# Designing a minibinder against a PadR-family transcriptional regulator

The target is a bacterial transcriptional regulator of the PadR family, whose members typically bind DNA through a winged-helix domain. The sequence used here may be a single domain of the protein.

Target sequence: MKKEPAGKADVLQGTLILLVLRTLNALGPLHGYGIARRIEQISEELLQLNQGTLYPALLRMEQEGWIASEWGASEKNRKAKFYSITASGRRQLARETEDWRRMASTIDRFLGAIPDNLAKDVS

The binder is a 74-residue minibinder that meets the target with two helices.

Starting design: SDELFDNLARYFKAYLRNQEQLLIMLEQLEREIEEAREAGDEDLAEERTYDFDVLAGFIEMMGEILKAREEAAQ

The predicted pose of the binder on its target:
């Protein structure tokens, strides 16, 4: 179908990739729960990531080589997979940031084209 | 600035205000793509196709955030 989102224009997928890469770039190695929790905190709980959404993205990003994982011990002496950003991941972060900026410009243009008398107040 | 999270919060609020109008804009973009192709203006058709893909992805993303927040509020 011609209406399916293109891969490079996929706002949801690109946004999640960007968030994970930014988090790991800033904080270093984290397990999946730590990544999700940090994203939720930074977004002031706007984004609520569950395992069904985050872990498939982490697997894909690892397959692409943007992040690497290593088994380690969590605070409760349980095994946990820790993720870190790679050199390839830092290059991807730069690309995802540029793509986000371009997509945000497009979104802003559409939102700015909506007449105020049609907008619904949702304060 | 280019803070991703500040953009997302602002966009979610705008989505809540404009849900129906955003869908109308998608339909209009479909017509504009068709018209551009009929006129042989491939550059415009590709530009509007990118616009459509971005807007559709935006609506989908905001809708998923809304659904998740409504479920959490139960």

The site is mostly helical and largely greasy. On the target, L18, L19, W100, I107, F110 and L111 offer nonpolar surface, and a loop around L46 and L47 extends it. Charged residues sit among them: D108 is acidic, while R102 and R109 are basic. In the starting design, binder helix 1 runs along this surface from L4 to L29, and helix 2 adds contacts from Y50 to R69.

Structures and outcomes alike are computed, with each design judged on its modelled binding interface; nothing here has been measured. Each design below is compared with the baseline, the best design up to that point.

## F to N at position 58

Position 58 lies on binder helix 2, where F58 rests against the target's I107. The substitution replaces a large aromatic ring with a small polar amide.

It is predicted to be strongly damaging, and the baseline stays as it was. The variant has no reliably modelled pose, so N58 cannot be assigned any contacts. A likely reason is that a polar side chain is a poor partner for nonpolar I107.

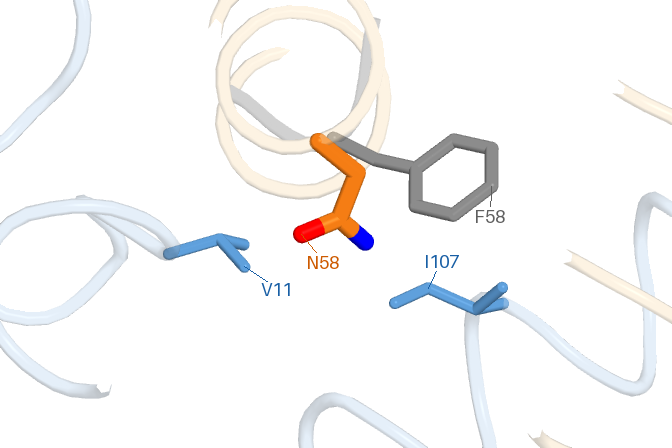
Close-up of F to N at position 58, laid onto the earlier design's pose, with the old side chain gray, the new one orange and the target's V11 and I107 blue. Dashes in these pictures mark polar contacts in a single prediction; the text goes by what most predictions agree on, which may be fewer bonds.

## A to W at position 9, R to Y at position 10, K to F at position 13

All three residues are on binder helix 1. A9 lies at the edge of the target's L46, R10 forms a salt bridge with D108, and K13 only grazes V122.

Together the substitutions are predicted to be tolerated, with no clear change, and the baseline is kept. W9 now contacts L46 and hydrogen-bonds to the backbone of the target's S43 and E44. Y10 gives up the salt bridge, and F13 finds no lasting partner. The new contacts at W9 may offset the lost charge pairing.

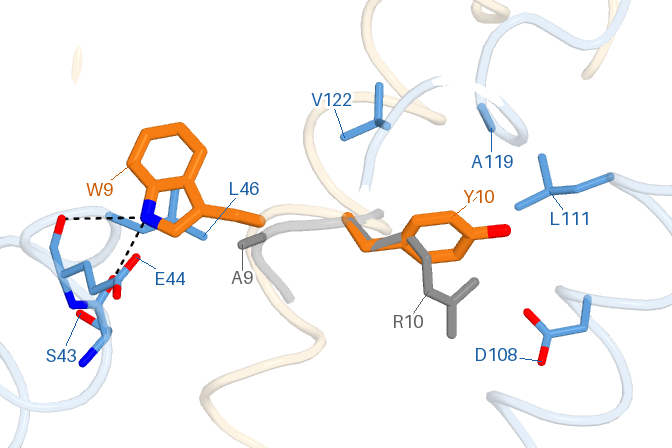
Close-up of A to W at position 9 and R to Y at position 10, with target residues including S43, E44, L46 and D108.

## R to T at position 17, D to E at position 51, A to V at position 72

On helix 1, R17 contacts the target's K120 and V122 and hydrogen-bonds to the backbone of K120. On helix 2, D51 forms a salt bridge with R109 and touches F110, while A72 sits at the margin near Q48.

This design is also predicted to be tolerated, roughly level with the baseline, which does not change. T17 keeps only K120, V72 makes a fuller contact with Q48, and E51 retains both of D51's partners. Aspartate and glutamate carry the same charge, which probably explains why the pairing with R109 survives.

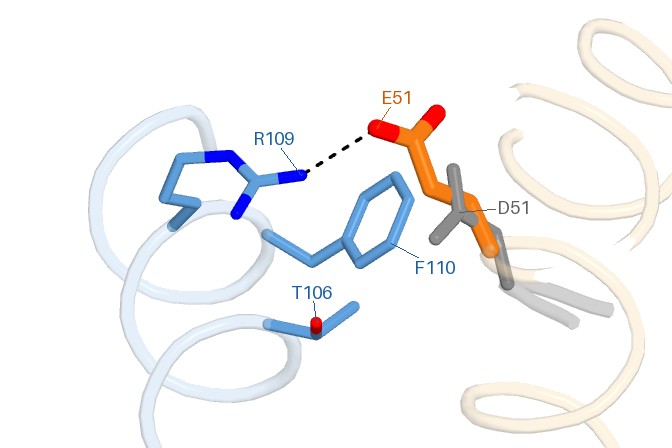
Close-up of D to E at position 51, with the target's T106, R109 and F110.

## Y to E at position 11, E to R at position 30, G to E at position 57

Y11, in the middle of helix 1, contacts the target's W100, A104, I107, D108 and L111, and also hydrogen-bonds to D108 and to the backbone of A104. E30 has no steady partner, and G57 on helix 2 lies just within reach of V11.

The combination is predicted to be damaging, so the baseline stands. E11 keeps only I107 and places its negative charge near D108, also negative. That repulsion is a plausible contributor, though the three substitutions are not separated. R30 still touches nothing, and E57 contacts M103.

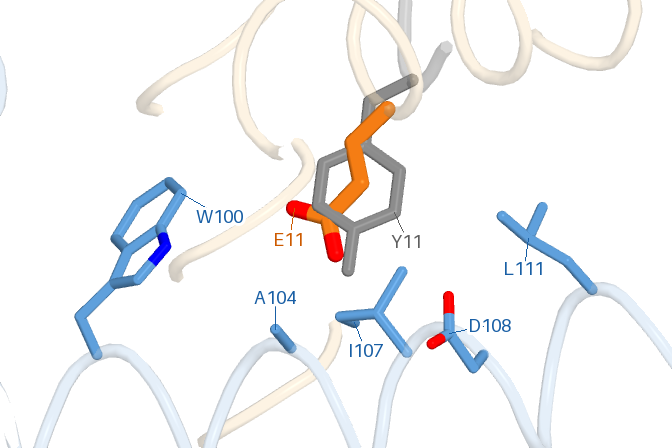
Close-up of Y to E at position 11, with the target's W100, A104, I107, D108 and L111.

## Y to F at position 11, D to N at position 53

Here Y11 loses only its hydroxyl group. The second substitution is on helix 2, where D53 contacts the target's P5; asparagine is similar in size but uncharged.

The pair is predicted to be advantageous and becomes the new baseline. F11 keeps the contacts with W100, A104, I107, D108 and L111 but not the hydrogen bonds, while N53 shifts to G7. The ring's nonpolar contacts may matter more than the hydroxyl, but the gain cannot be assigned to either substitution alone.

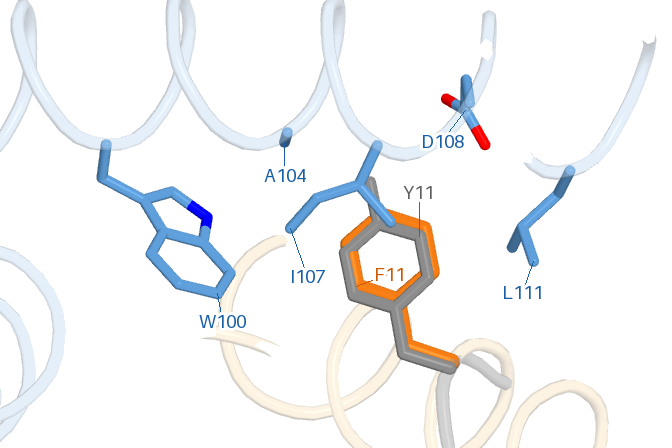
Close-up of Y to F at position 11, with the target's W100, A104, I107, D108 and L111.

## Y to E at position 50, M to T at position 61

Both positions are on helix 2. Y50 contacts the target's R102 and hydrogen-bonds to it, and M61 lies against L12 and T15.

The pair is predicted to be damaging, and the baseline is retained. E50 has no steady contact, despite its charge being opposite to that of R102, and T61 reaches only V11. Helix 1 is affected too: F11 loses W100, and M25 loses A113 and I114. Threonine's smaller side chain probably covers less nonpolar surface than methionine's, but the two effects are not separated.

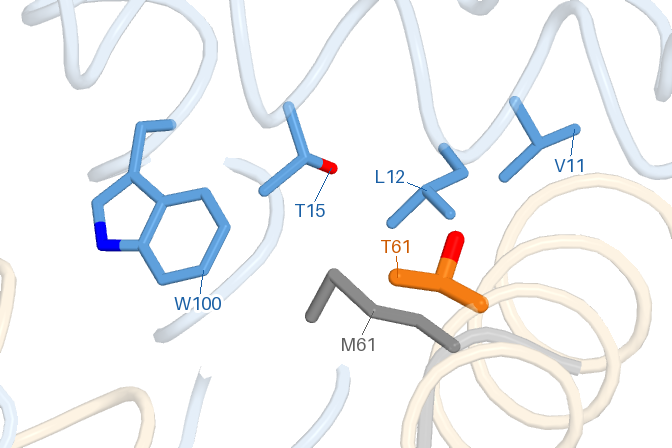
Close-up of M to T at position 61, with the target's V11, L12, T15 and W100.

## L to I at position 4

L4 is near the start of helix 1, against the target's L18, L19, R22 and W100. Isoleucine has the same size and greasiness but a different branching pattern.

The exchange is predicted to be tolerated, with essentially no effect, and the baseline remains. I4 still contacts L18, R22 and W100 but not L19, while the binder's F5 gains I39. Similar size and nonpolar character are the likely reason so little changes.

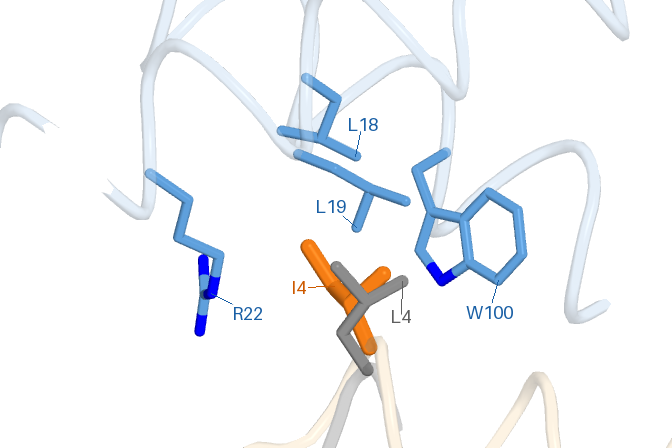
Close-up of L to I at position 4, with the target's L18, L19, R22 and W100.

## E to S at position 3, T to Y at position 49, Y to E at position 50

E3 on helix 1 and T49 on helix 2 have no steady partner on the target. Y50 contacts R102 and hydrogen-bonds to it.

The design is predicted to be damaging, leaving the baseline in place. S3 comes only to the edge of R22, Y49 finds no partner, and E50 makes no steady contact. Losing the tyrosine's contacts with R102 is the most visible local change, so it may contribute, but the other substitutions cannot be excluded.

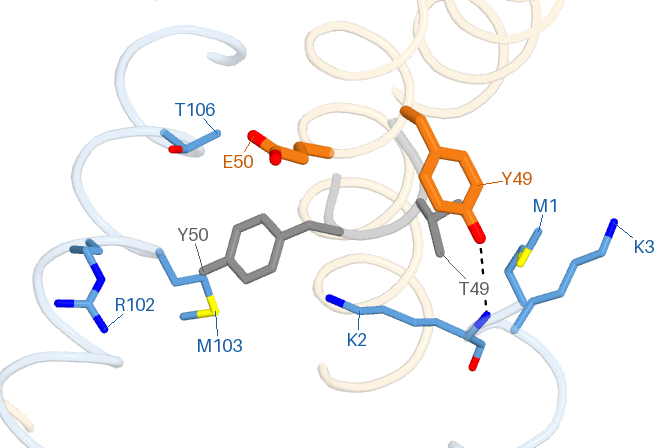
Close-up of T to Y at position 49 and Y to E at position 50, with target residues including K3, R102, M103 and T106.

## I to F at position 65

I65 is on helix 2, against the target's L46 and L47. The substitution brings in a larger, aromatic side chain.

It is predicted to be advantageous, and the baseline now carries F65. The ring contacts L47 and L49 in place of L46 and L47. On helix 1, F5 gains I39 but loses S43, N7 reaches W100, and L8 reaches T15. As this is a single substitution, the gain belongs to it; a larger nonpolar side chain probably suits this leucine-rich loop.

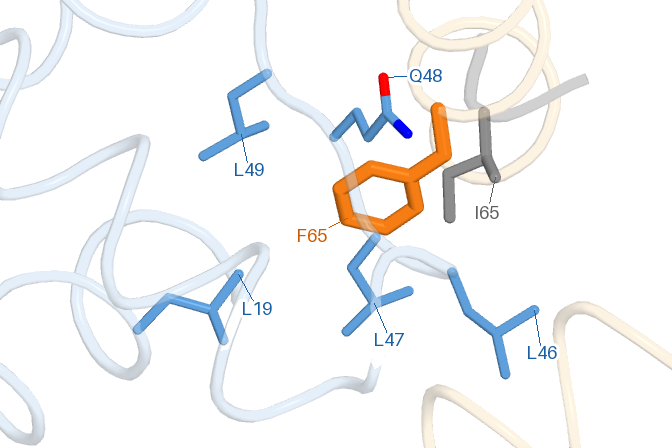
Close-up of I to F at position 65, with the target's L19, L46, L47, Q48 and L49.

## L to F at position 22, L to V at position 55, G to L at position 57

L22 on helix 1 lies at the margin of the target's L111 and I114. On helix 2, L55 contacts F110, and G57 comes close to V11.

Together they are predicted to be strongly damaging, so the baseline carries on. The local contacts do not explain this: F22 meets L111, V55 keeps F110, and L57 makes a fuller contact with V11. Elsewhere, L8 loses T15 and L19, and Y50 loses R102, but the cause stays open.

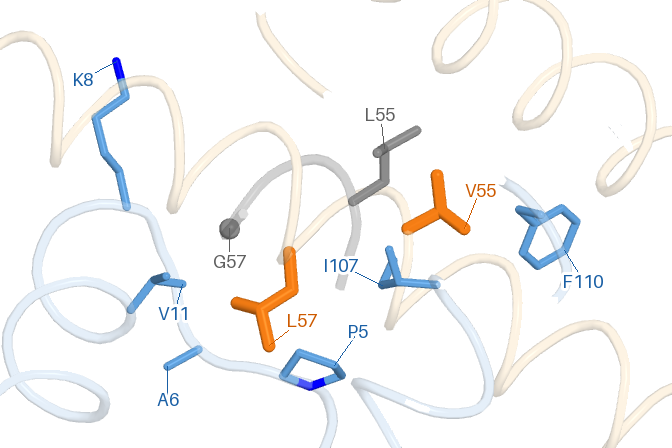
Close-up of L to V at position 55 and G to L at position 57, with target residues including K8, V11, I107 and F110.

## L to G at position 8, N to V at position 18, M to S at position 25

These residues are all on helix 1. L8 contacts the target's T15, L19, L47 and W100; N18 contacts I114; M25 covers F110, A113 and I114.

The set is predicted to be strongly damaging, and the baseline is unchanged. G8 is left at the fringe of L47 and S25 at the fringe of F110, whereas V18 keeps I114. The loss of two large nonpolar side chains is a reasonable explanation, though their shares cannot be divided.

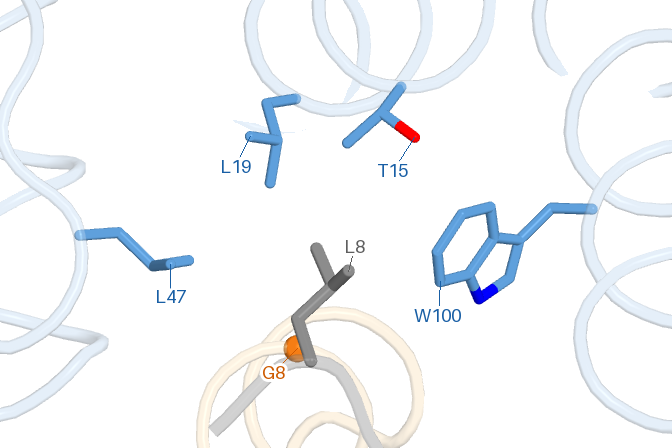
Close-up of L to G at position 8, with the target's T15, L19, L47 and W100.

## E to D at position 3, F to W at position 11

E3 now forms a salt bridge with the target's R101. F11 contacts A104, I107, D108 and L111.

The pair is predicted to be tolerated, about even with the baseline, which stays. D3 loses the salt bridge and lies only near W100. W11 contacts W100, A104, I107 and L111 and hydrogen-bonds to D108, while L8 loses W100. Tryptophan is also large and aromatic, which may be why position 11 accepts it.

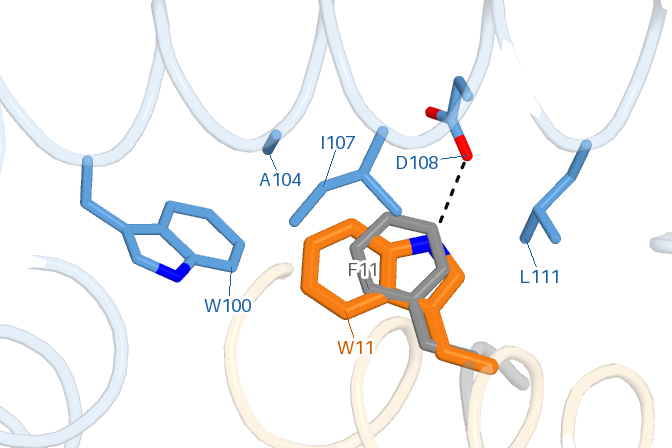
Close-up of F to W at position 11, with the target's W100, A104, I107, D108 and L111.

## L to Y at position 8, F to K at position 11, E to R at position 34

All three are on helix 1. L8 contacts the target's T15, L19, L47 and W100, F11 contacts A104, I107, D108 and L111, and E34 has no steady partner.

The combination is predicted to be advantageous and replaces the baseline. Y8 keeps L8's contacts, adds L18 and hydrogen-bonds to T15. K11 contacts W100, A104 and I107 and forms a salt bridge with D108, as R10 loses its own. R34 still touches nothing. Lysine's positive charge suits D108, but the gain cannot be credited to one substitution.

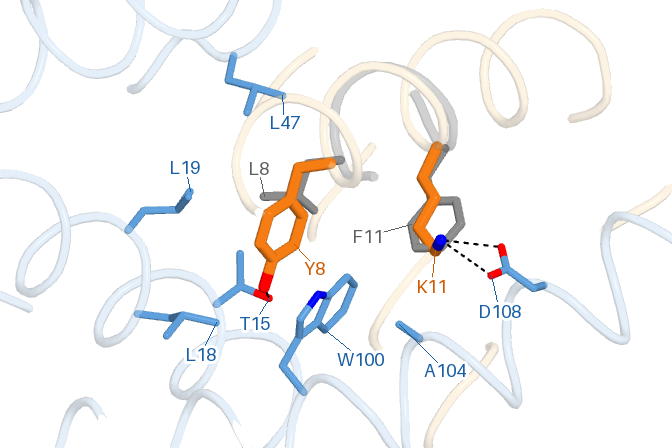
Close-up of L to Y at position 8 and F to K at position 11, with target residues including T15, L18, W100 and D108.

## F to W at position 5, A to F at position 9, D to Y at position 51

On helix 1, F5 contacts the target's L19, R22, I39 and I42, and A9 sits at the edge of L46 and L47. On helix 2, D51 pairs with R109 and touches F110.

This design is predicted to be strongly damaging, and the baseline holds. W5 keeps L19 and I42 but exchanges R22 and I39 for S43 and L47. F9 contacts S43 and L46, and Y51 has a hydrogen bond to R109 in place of the salt bridge. Y8 also loses T15 and L19. Added bulk on helix 1 may disturb its fit, but the substitutions are not separated.

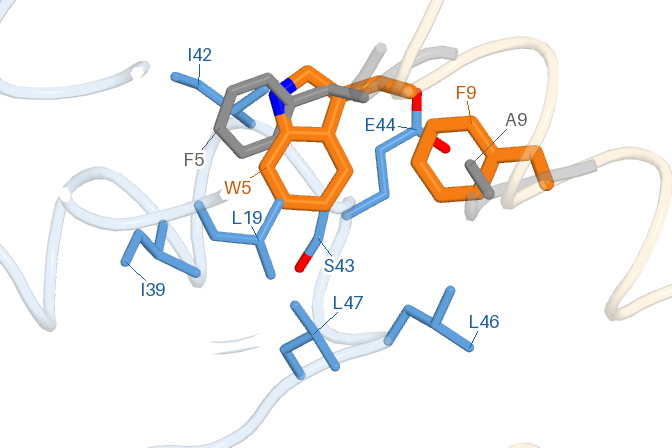
Close-up of F to W at position 5 and A to F at position 9, with target residues including L19, I42, S43 and L46.

## D to S at position 51, R to W at position 69

Both residues are on helix 2. D51 forms the salt bridge with the target's R109 and contacts F110. R69 touches L46 and Q48 and hydrogen-bonds to the backbone of E45.

The pair is predicted to be strongly damaging, and the baseline is not replaced. No trustworthy pose emerges, so the new contacts are unknown. Serine cannot supply the negative charge that pairs with R109, which may be part of the reason; the share due to W69 is unresolved.

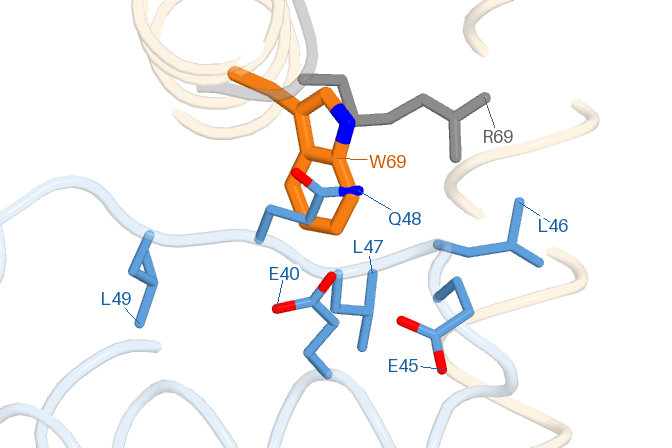
Close-up of R to W at position 69, laid onto the earlier design's pose, with target residues including E45, L46 and Q48.

## A to M at position 68, R to Y at position 69

A68 contacts the target's Q48 and L49. Its neighbour R69 contacts L46 and Q48 and hydrogen-bonds to the backbone of E45.

Together these are predicted to be strongly damaging, so the baseline persists. M68 keeps its partners and adds N50; Y69 keeps L46 and Q48 but loses the hydrogen bond. Farther along helix 2, N53 loses G7, A56 loses K8 and M61 loses L12. The bulkier M68 may push the helix out of place, though Y69 could be equally responsible.

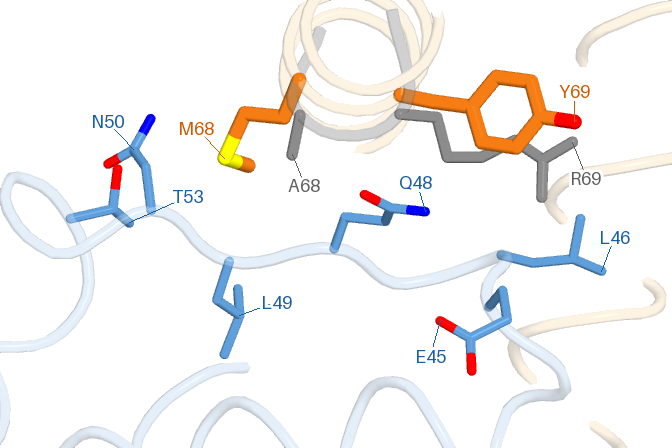
Close-up of A to M at position 68 and R to Y at position 69, with target residues including E45, L46, Q48 and N50.

## D to E at position 51, E to K at position 64

D51 again starts with its salt bridge to the target's R109 and its contact with F110. E64, also on helix 2, hydrogen-bonds to T53.

The pair is predicted to be tolerated, with little net change, and the baseline is maintained. E51 preserves both of D51's partners. K64 gives up the hydrogen bond but contacts L12 and T53. Keeping the negative charge opposite R109 is the likely reason position 51 accepts the longer side chain.

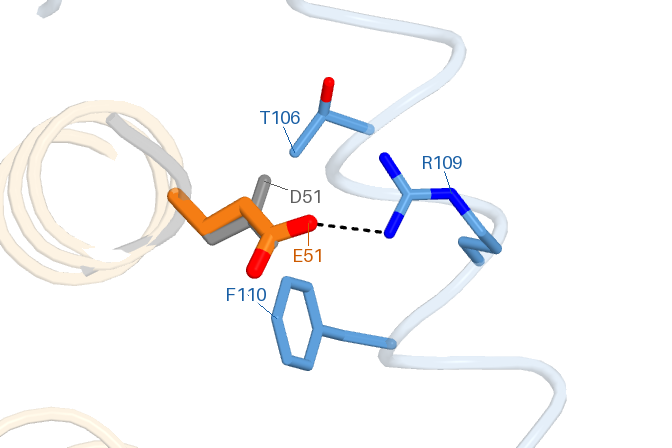
Close-up of D to E at position 51, with the target's T106, R109 and F110.

## F to Y at position 58

F58 still rests against the target's I107. Tyrosine keeps the ring and adds a hydroxyl group.

The substitution is predicted to be tolerated, close to neutral, and the baseline is not altered. Y58 maintains the contact with I107; elsewhere F65 gains T15 and L22 loses L111. Retaining an aromatic ring probably accounts for the small effect.

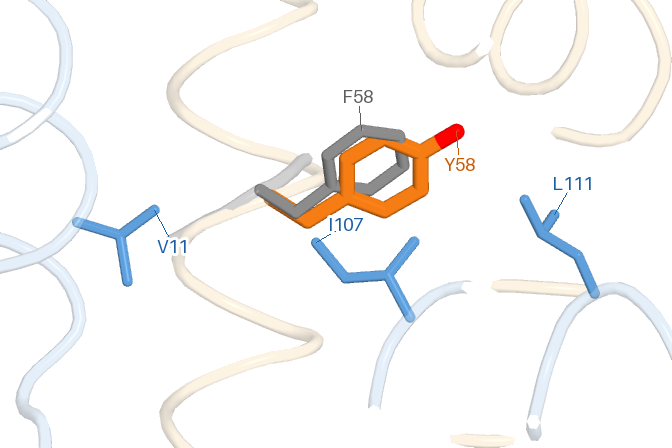
Close-up of F to Y at position 58, with the target's V11, I107 and L111.

## A to W at position 9, L to F at position 29

Both residues are on helix 1. A9 lies at the margin of the target's L46 and L47, and L29 contacts F110.

The pair is predicted to be strongly damaging, and the baseline stays. W9 contacts S43, E44 and L46, and F29 keeps F110, so the local contacts do not account for the result. Farther along the helix, L22 loses L111 and M25 loses A113 and I114, which hints at a shifted helix.

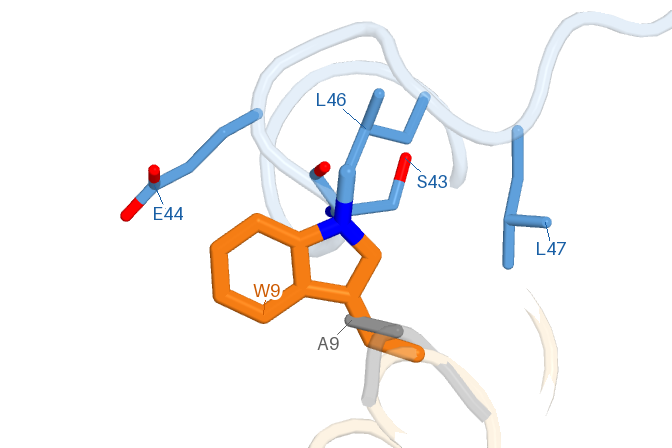
Close-up of A to W at position 9, with the target's S43, E44, L46 and L47.

## The final design

The best design overall is the one carrying Y8, K11, R34, N53 and F65. It is predicted to be strongly advantageous relative to the starting design, with a confidently modelled interface.

Final design: SDELFDNYARKFKAYLRNQEQLLIMLEQLEREIREAREAGDEDLAEERTYDFNVLAGFIEMMGEFLKAREEAAQ

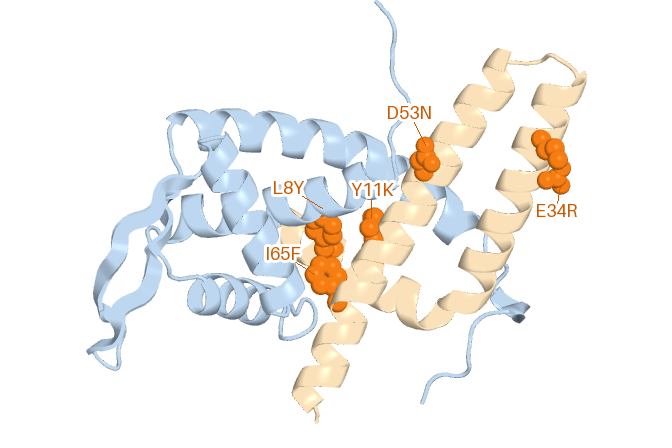
The whole final complex, with the target pale blue, the binder pale orange and the side chains that differ from the start shown as orange spheres.

## What this target wants from a binder

The predictions favor a mostly nonpolar helix 1 against the target's L18, L19, W100, F110 and L111. Position 4 accepts leucine or isoleucine. Position 8 favors a sizeable side chain, leucine or tyrosine, and glycine appears only in a strongly damaging set. M25 is also worth keeping, though its change to serine was never tested alone. Position 11 is versatile: tyrosine, phenylalanine, tryptophan and lysine all appear in acceptable designs, while glutamate, near the target's D108, appears in a damaging one.

On helix 2, the clearest lessons come from single substitutions. Position 58 favors an aromatic ring against I107 and should not be asparagine, and position 65 favors phenylalanine over isoleucine beside L47 and L49. Position 51 favors an acid opposite R109; serine and tyrosine occur only in strongly damaging combinations. R69 is best kept, since both designs that replace it fare badly, though each also changes another residue.

Some advice is less certain. Glutamate at position 50 belongs to two damaging combinations, yet the final design has no listed contact from Y50. Tryptophan at position 9 is tolerated in one setting and part of a strongly damaging pair in another, so extra bulk there is a risk. More contact is not a reliable guide by itself: several designs gain local contacts and are still predicted to be worse.